Point mutations in a minibinder directed at a DUF4251 domain protein from Alistipes

The target was a DUF4251 domain-containing protein from Alistipes.

Target sequence: MKLPILLTLCLLAGVVNPARPQARRTRTQTEQTRSADRERAKREQAVADSLAHLKALRSLDRLDFALEADRLTLRRGRVVFVSSDTNFVTLSGDMATVQVAPFMGGGPNGIGGITLEGHASNIRVRTDKRGNTTFSMNVFGRGISATLSIRLPAGSNRASVSIDPNFSSDRIQLTGVLVPLDESRVFKGSAL

Starting binder sequence: MKIIIYEDGKVDFEDFDEDDLAAFLIAVSTVKNPKVQKKILRENEKYFPDEFKEKFKEALEILD

A model of the two together, with the target as the first chain:
Amino acid sequence: MKLPILLTLCLLAGVVNPARPQARRTRTQTEQTRSADRERAKREQAVADSLAHLKALRSLDRLDFALEADRLTLRRGRVVFVSSDTNFVTLSGDMATVQVAPFMGGGPNGIGGITLEGHASNIRVRTDKRGNTTFSMNVFGRGISATLSIRLPAGSNRASVSIDPNFSSDRIQLTGVLVPLDESRVFKGSAL
Amino acid sequence: MKIIIYEDGKVDFEDFDEDDLAAFLIAVSTVKNPKVQKKILRENEKYFPDEFKEKFKEALEILD
């Protein structure tokens, strides 16, 4: 298999056109140093994010991941910000857990929400030419019969899962970071 | 390595930078087979500056 990407990186003379200087304000030495530090930090972060993306994708392929959600989107588009320790989707082999806990304390799981366990089947993973990945599975167990669809855009480990119950129109979306299961910090409540 | 062509016709060569590495890693992620992904990483590390050696090691560990 060849990697022609490195051989085709050679466009862009227009990017470096010194005959067309932009009218930029001259900065003081300290301001120039801070700007250069910020630009280097952004580039270094892009590499870190690309490695985190690769790791997240690998965790999907291994069926060994946690999507740690910081955001819940309800059927009508209402967004609720949530704690990622207690709002998540995990998969370990075919064992899936969905936990939603937008409130403190109580509820069927004892921590302000619901915890559902089931078995995953019909697992499909597709990555397009731009590096965007879709992972889908059916989850069936006590209290859950749903299709779960995960989107992982290229460039980071930020991902979302759409949870579409088979017997209800109450779709829920969780958004957060996707990590290998052994790197996750999730706190599981009592399952149904 | 990348080739820079200026409007006056001058040609220069520059090392790949962090943005190039990030794009390369995304391209590697589009390959399904982790054994092929690792081969691509190993075969192409030599084109990147030595300062990225630890990043290549990290990517290979992710794919193990």

All structures and outcomes reported here were computed, and no affinity was measured.

(1) Following p.Phe24Tyr and p.Glu58Gln, the complex was predicted to be far less stable than that of the parent, initially the starting binder. Binder Phe24, in helix 1, had rested against target Leu6, and binder Glu58, in helix 3, against target Leu51. The mutant could not be placed reliably on the target. A hydroxyl added beside a leucine or the loss of a negative charge could each have contributed, but the two were not separated. The parent was kept.

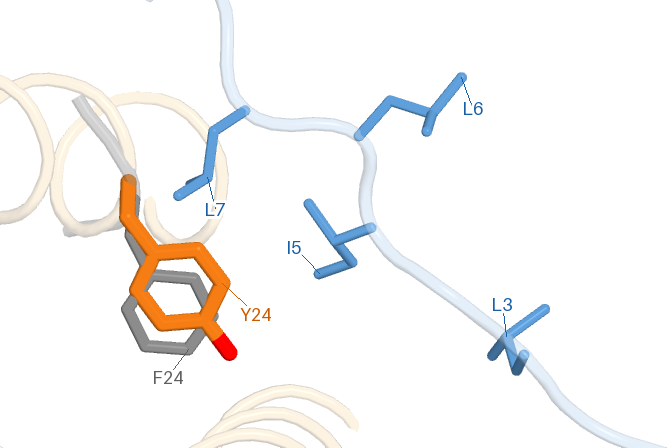
The p.Phe24Tyr site with target Leu3, Ile5, Leu6 and Leu7, showing the old side chain in gray, the new one in orange and target residues in blue. In every panel, a dashed line is a polar contact in that particular model; the discussion ignores those that don't recur across predictions.

(2) Compared with the parent, p.Lys55Phe gave weaker predicted binding and was discarded. Binder Lys55, in helix 3, had lain against target Val47, and no dependable binding geometry emerged with phenylalanine. Lysine can offer its flexible carbon chain to a nonpolar neighbor while leaving its charge in water, an arrangement that a rigid ring probably could not reproduce.

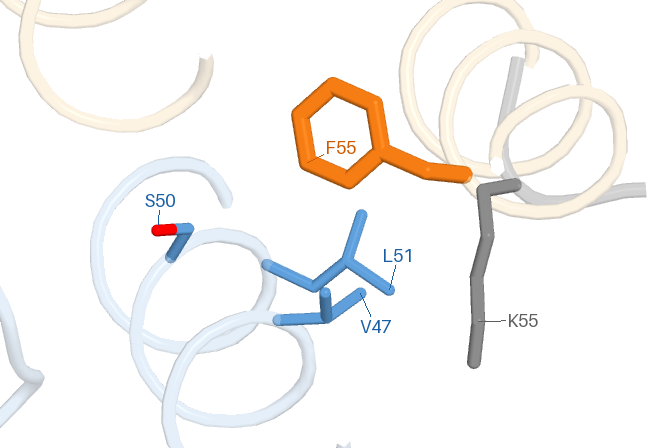
The p.Lys55Phe site with target Val47, Ser50 and Leu51.

(3) When introduced into this binder, p.Asp19Glu had essentially no effect on predicted binding. Binder Asp19, in a loop just before helix 1, had touched target Arg43. The longer glutamate kept the negative charge but made no persistent contact, and the binder shifted on the target. The original contact may therefore have contributed little, or the shift may have compensated for its loss. The parent was retained.

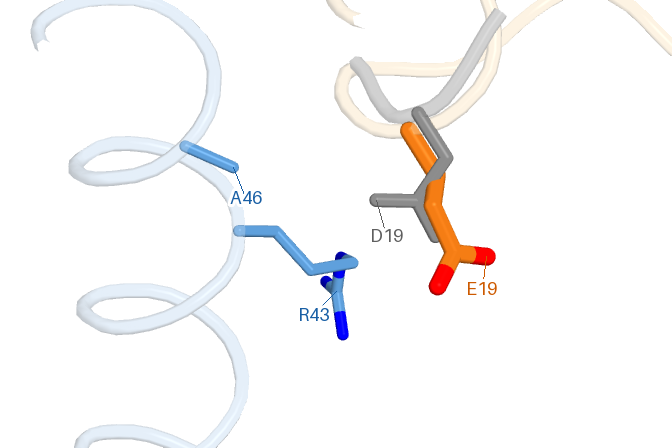
The p.Asp19Glu site with target Arg43 and Ala46.

(4) Introducing p.Phe24Glu produced a steep decline in predicted binding, and the mutation was dropped. The contact between binder Phe24 and target Leu6 gave way to a model with no well-defined pose. A carboxylate is a poor partner for leucine and is costly to bury. Both substitutions at position 24 had added polarity, consistent with a preference for a nonpolar side chain, although only this one was tested alone.

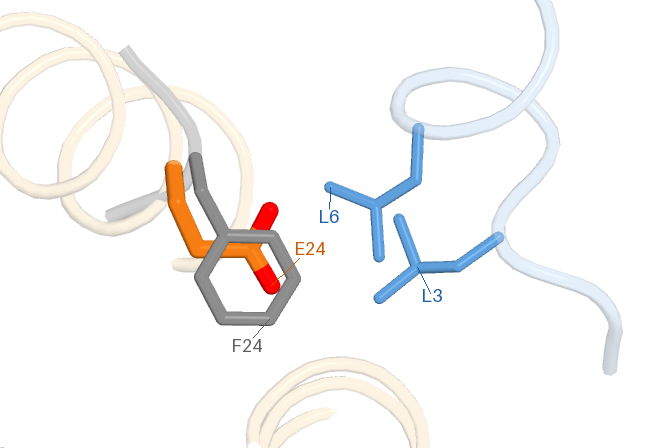
The p.Phe24Glu mutant laid onto the parent's pose, with target Leu3 and Leu6.

(5) With p.Met1Phe, the binder was expected to bind less avidly, and the parent was kept. Met1, at the binder's N terminus, had made no lasting contact with the target, yet the placement of the mutant was uncertain. The contacts did not explain the result.

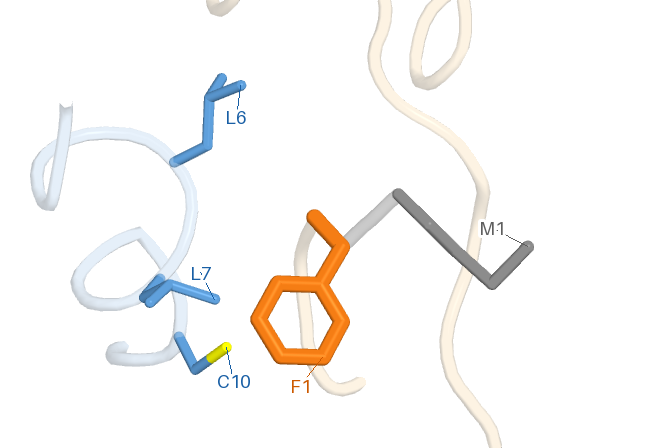
The p.Met1Phe mutant laid onto the parent's pose, with target Leu6, Leu7 and Cys10.

(6) For p.Leu21Ile, the predicted effect on binding was strongly unfavorable, and the mutant was set aside. Binder Leu21, in helix 1, had been seated against target Val47, whereas the isoleucine mutant found no reliable pose. The two side chains are equal in size and similarly hydrophobic, but isoleucine branches next to the backbone and favors helices less. Shape therefore appeared to matter here, either for the fit to Val47 or for the binder helix itself.

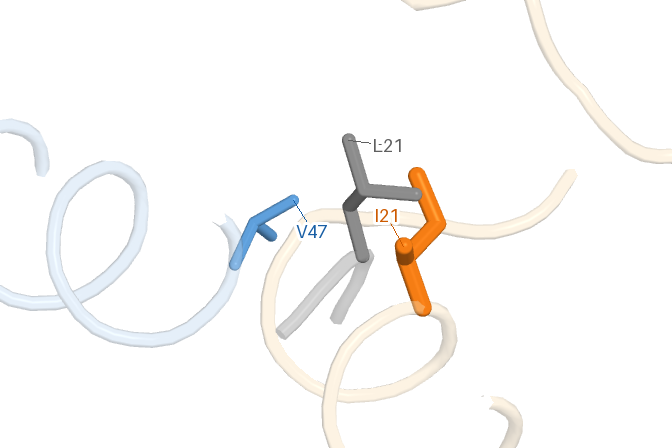
The p.Leu21Ile site with target Val47.

(7) Following p.Ile5Trp, the modelled complex was much less stable. Binder Ile5, in strand 1, had only grazed target Ala13, and with tryptophan the binding mode was unresolved. So small a contact seemed unlikely to account for so large a loss. The bulky indole may instead have disturbed the binder's own packing, at a strand position well suited to a β-branched residue. The mutation was not carried forward.

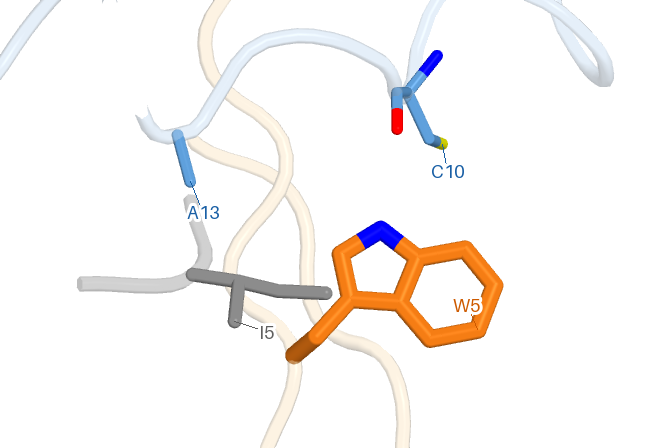
The p.Ile5Trp mutant laid onto the parent's pose, with target Cys10 and Ala13.

(8) Against the parent, p.Asp19Asn with p.Pro34Val gave stronger predicted binding, and this mutant became the new parent. Binder Asn19 preserved the contact with target Arg43, while Val34, in helix 2, met target Arg58 as proline had. The pose shifted, and binder Ile26 gained a contact with target Ser50. Asparagine retains the length of aspartate without its charge, and valine restores a backbone NH and relaxes the constraint of the proline ring. Either could have helped the binder reseat itself, so neither was credited alone.

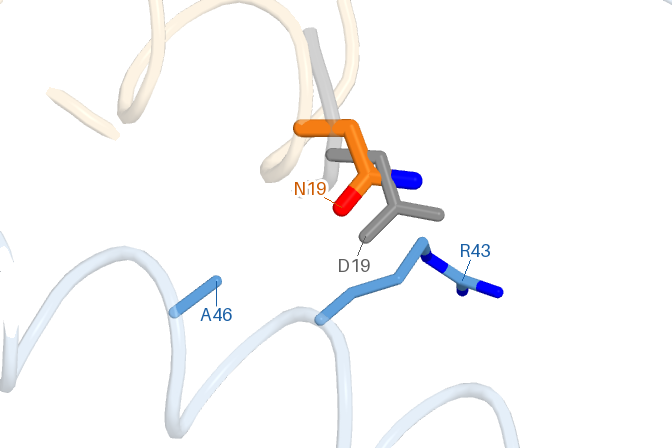
The p.Asp19Asn site with target Arg43 and Ala46.

(9) When introduced together, p.Glu14Asp and p.Glu58Lys impaired predicted binding, and both were discarded. Binder position 14, in strand 2, made no steady contact with either side chain. At position 58, glutamate had lain against target Leu51, which lysine only brushed. The binder moved, and its Ile26 lost contact with target Ser50, His53 and Ala154. A positive charge might be unwelcome near a target helix bearing Lys55 and Arg58, but the effect of p.Glu58Lys was not isolated.

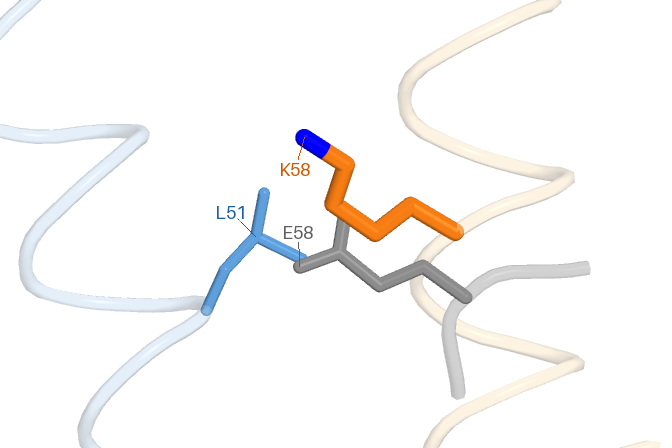
The p.Glu58Lys site with target Leu51.

(10) Introducing p.Tyr47Trp and p.Ala59Ile led to a large fall in predicted binding, so the parent stood. Binder Tyr47, in helix 2, had no regular partner on the target, and binder Ala59, in helix 3, had lightly touched target Leu51 and Leu54. The double mutant yielded no trustworthy pose. Both mutations added bulk, and isoleucine may have crowded the two leucines, although a disturbance of the binder fold by tryptophan was also possible.

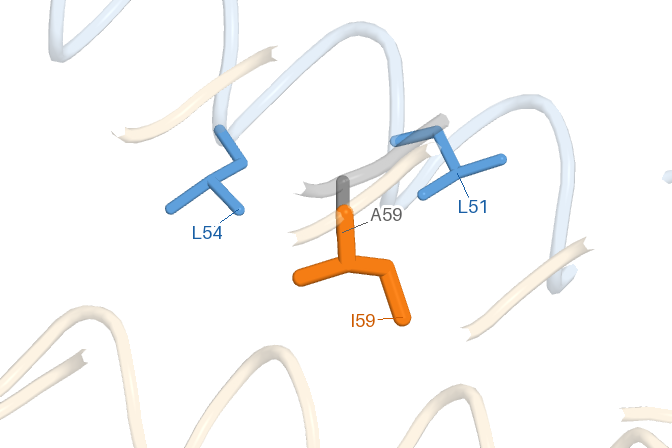
The p.Ala59Ile site with target Leu51 and Leu54.

(11) With p.Val36Ile, the binder was predicted to bind more avidly, and the mutant was adopted as the parent. Binder position 36, in helix 2, had no sustained contact with the target before or after, but the pose changed. The extra methylene may have improved packing within the binder and so adjusted how its helices were presented. No direct contact accounted for the gain.

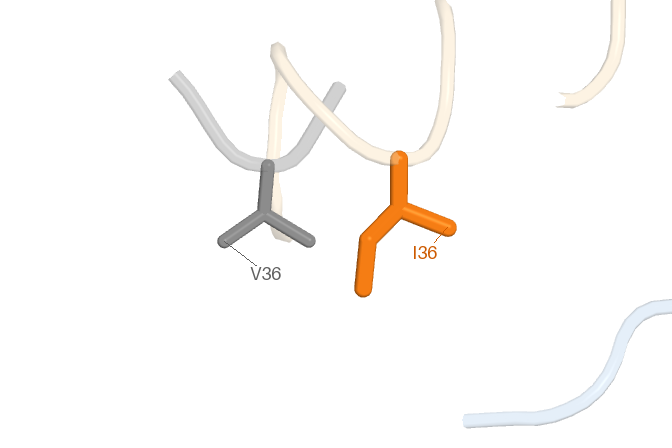
The p.Val36Ile site, with no target residue close enough to be drawn.

(12) For p.Phe13Leu, the computed effect on binding was unfavorable, and phenylalanine was retained. Neither side chain at this position in binder strand 2 engaged the target consistently, although the binder settled differently after the mutation. Replacing the ring with a smaller aliphatic group may have loosened the binder's interior, but the contacts offered no explanation.

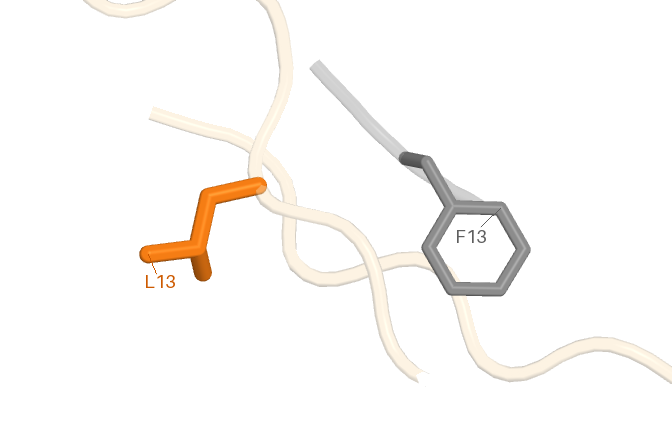
The p.Phe13Leu site, with the parent laid onto the mutant's pose and no target residue close enough to be drawn.

(13) Following p.Val31Thr, the complex was predicted to be less stable, and the parent was kept. Binder residue 31, in the loop between helices 1 and 2, formed no stable target contact in either form. However, nearby binder Val34 lost its contact with target Arg58. Threonine resembles valine in shape but exchanges a methyl for a hydroxyl, which suggested that a nonpolar residue here helped to position the start of helix 2.

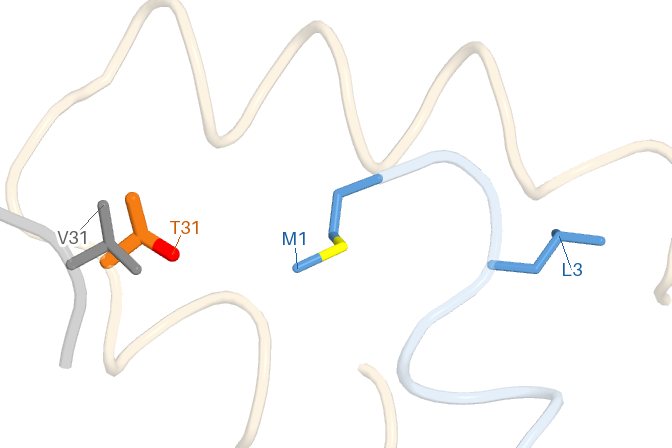
The p.Val31Thr site with target Met1 and Leu3.

(14) Relative to the parent, p.Ile3Leu with p.Glu18Asp gave much weaker predicted binding, and neither was kept. In binder strand 1, Ile3 had made marginal contact with target Cys10, which leucine did not maintain. Binder Glu18, in a loop, had formed salt bridges with target Arg40 and Arg43 and touched Arg43, Val47 and the like-charged Glu44. Aspartate still touched Arg43 and Val47 but formed neither salt bridge, presumably because of its shorter reach. That loss could not be separated from the change in the strand.

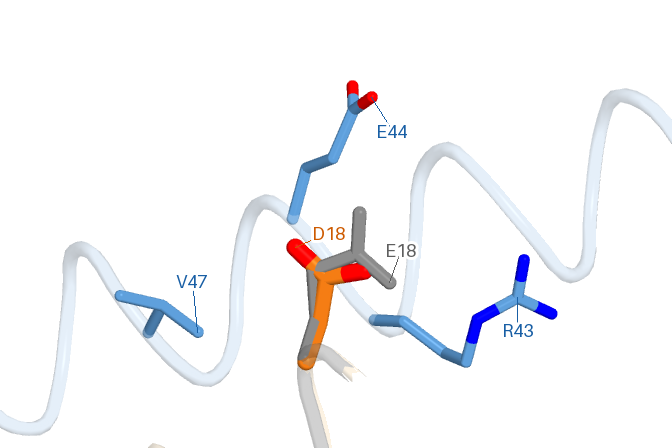
The p.Glu18Asp site with target Arg43, Glu44 and Val47, with the parent laid onto the mutant's pose.

(15) When introduced into this binder, p.Pro49Ser improved predicted binding, and the mutant became the parent. Binder position 49, in the loop between helices 2 and 3, had no steady target contact as either residue. The pose shifted, and binder Glu18 lost its contact and salt bridge with target Arg43, along with its proximity to the negative charge of target Glu44. A more flexible loop may have allowed a better seating, with relief of repulsion offsetting the lost attraction. The Arg43 salt bridge thus appeared dispensable.

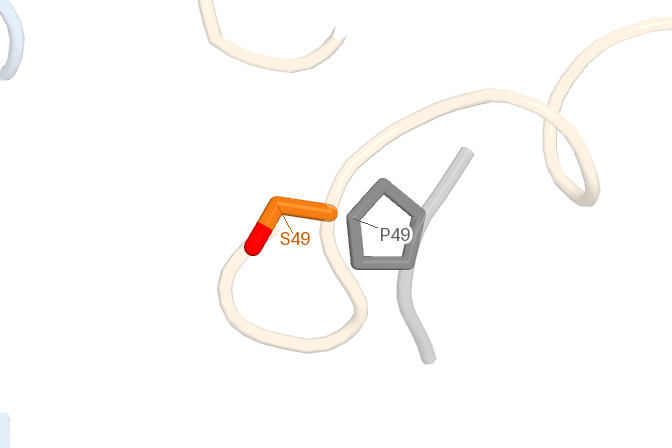
The p.Pro49Ser site, with no target residue close enough to be drawn.

(16) Introducing p.Ala59Trp caused a severe decline in predicted binding, and the parent was retained. Binder Ala59 had just reached target Leu51 and Leu54, whereas the tryptophan mutant could not be positioned with any certainty. Together with the double mutant containing p.Ala59Ile, this suggested that there was little room at this position, even for hydrophobic side chains that would otherwise suit leucines.

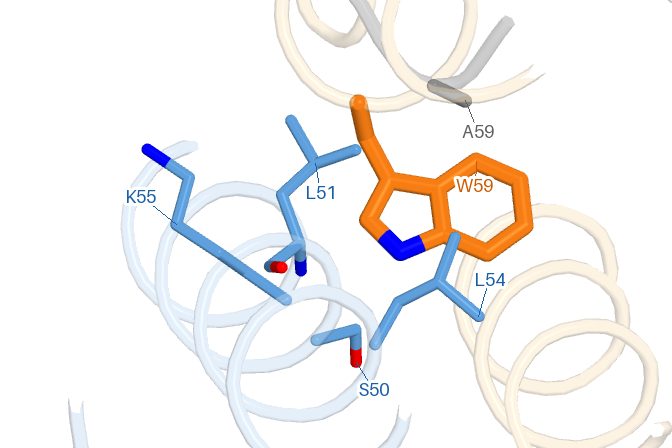
The p.Ala59Trp mutant laid onto the parent's pose, with target Ser50, Leu51, Leu54 and Lys55.

The best design overall was mutant 15, which carried p.Asp19Asn, p.Pro34Val, p.Val36Ile and p.Pro49Ser. Its predicted binding was far better than that of the starting binder, and its interface was modelled with confidence.

Final binder sequence: MKIIIYEDGKVDFEDFDENDLAAFLIAVSTVKNVKIQKKILRENEKYFSDEFKEKFKEALEILD

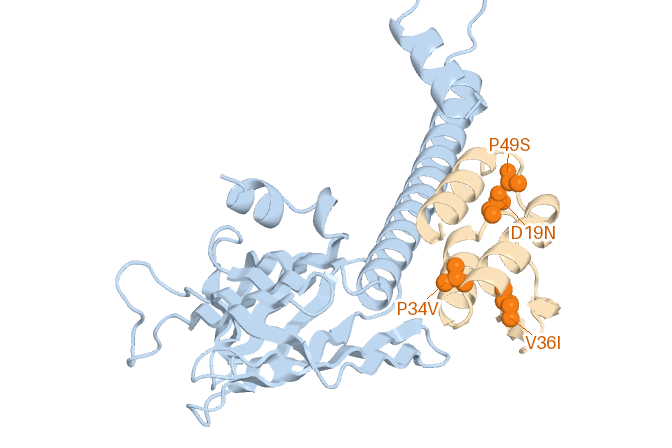
The final complex, with the target in pale blue, the binder in pale orange and side chains that differ from the start as orange spheres.

The predictions favored a binder that covered the helical target surface from Arg43 to Arg58, chiefly with aliphatic side chains. In binder helix 1, Leu21 met target Val47, Ala22 met Ala46 and Val47, Leu25 met Ser50 and Leu51, and Ile26 reached Ser50, Ala154 and Gly155. In binder helix 3, the long, flexible Lys55 and Glu58 lay against target Leu51, with Lys55 also touching Val47. Binder Ile62 covered target Leu51, Leu54 and Lys55, and binder Leu63 met Leu54. Backbone hydrogen bonds linked binder Ala22 to target Ser50 and binder Leu63 to target Arg58, while binder Asn19 and Val34 flanked the site at target Arg43 and Arg58.

Among the binder residues tested, the predictions favored leucine at 21, lysine over an aromatic ring at 55, a small side chain at 59 and, less certainly, glutamate at 58. They disfavored a negative charge at 24, polarity at 31, greater bulk at 1 or 5 and a smaller residue at 13. Isoleucine at 36 and serine at 49 were preferred despite making no steady target contact, which suggested that the seating of the binder's helices mattered alongside the contacts themselves.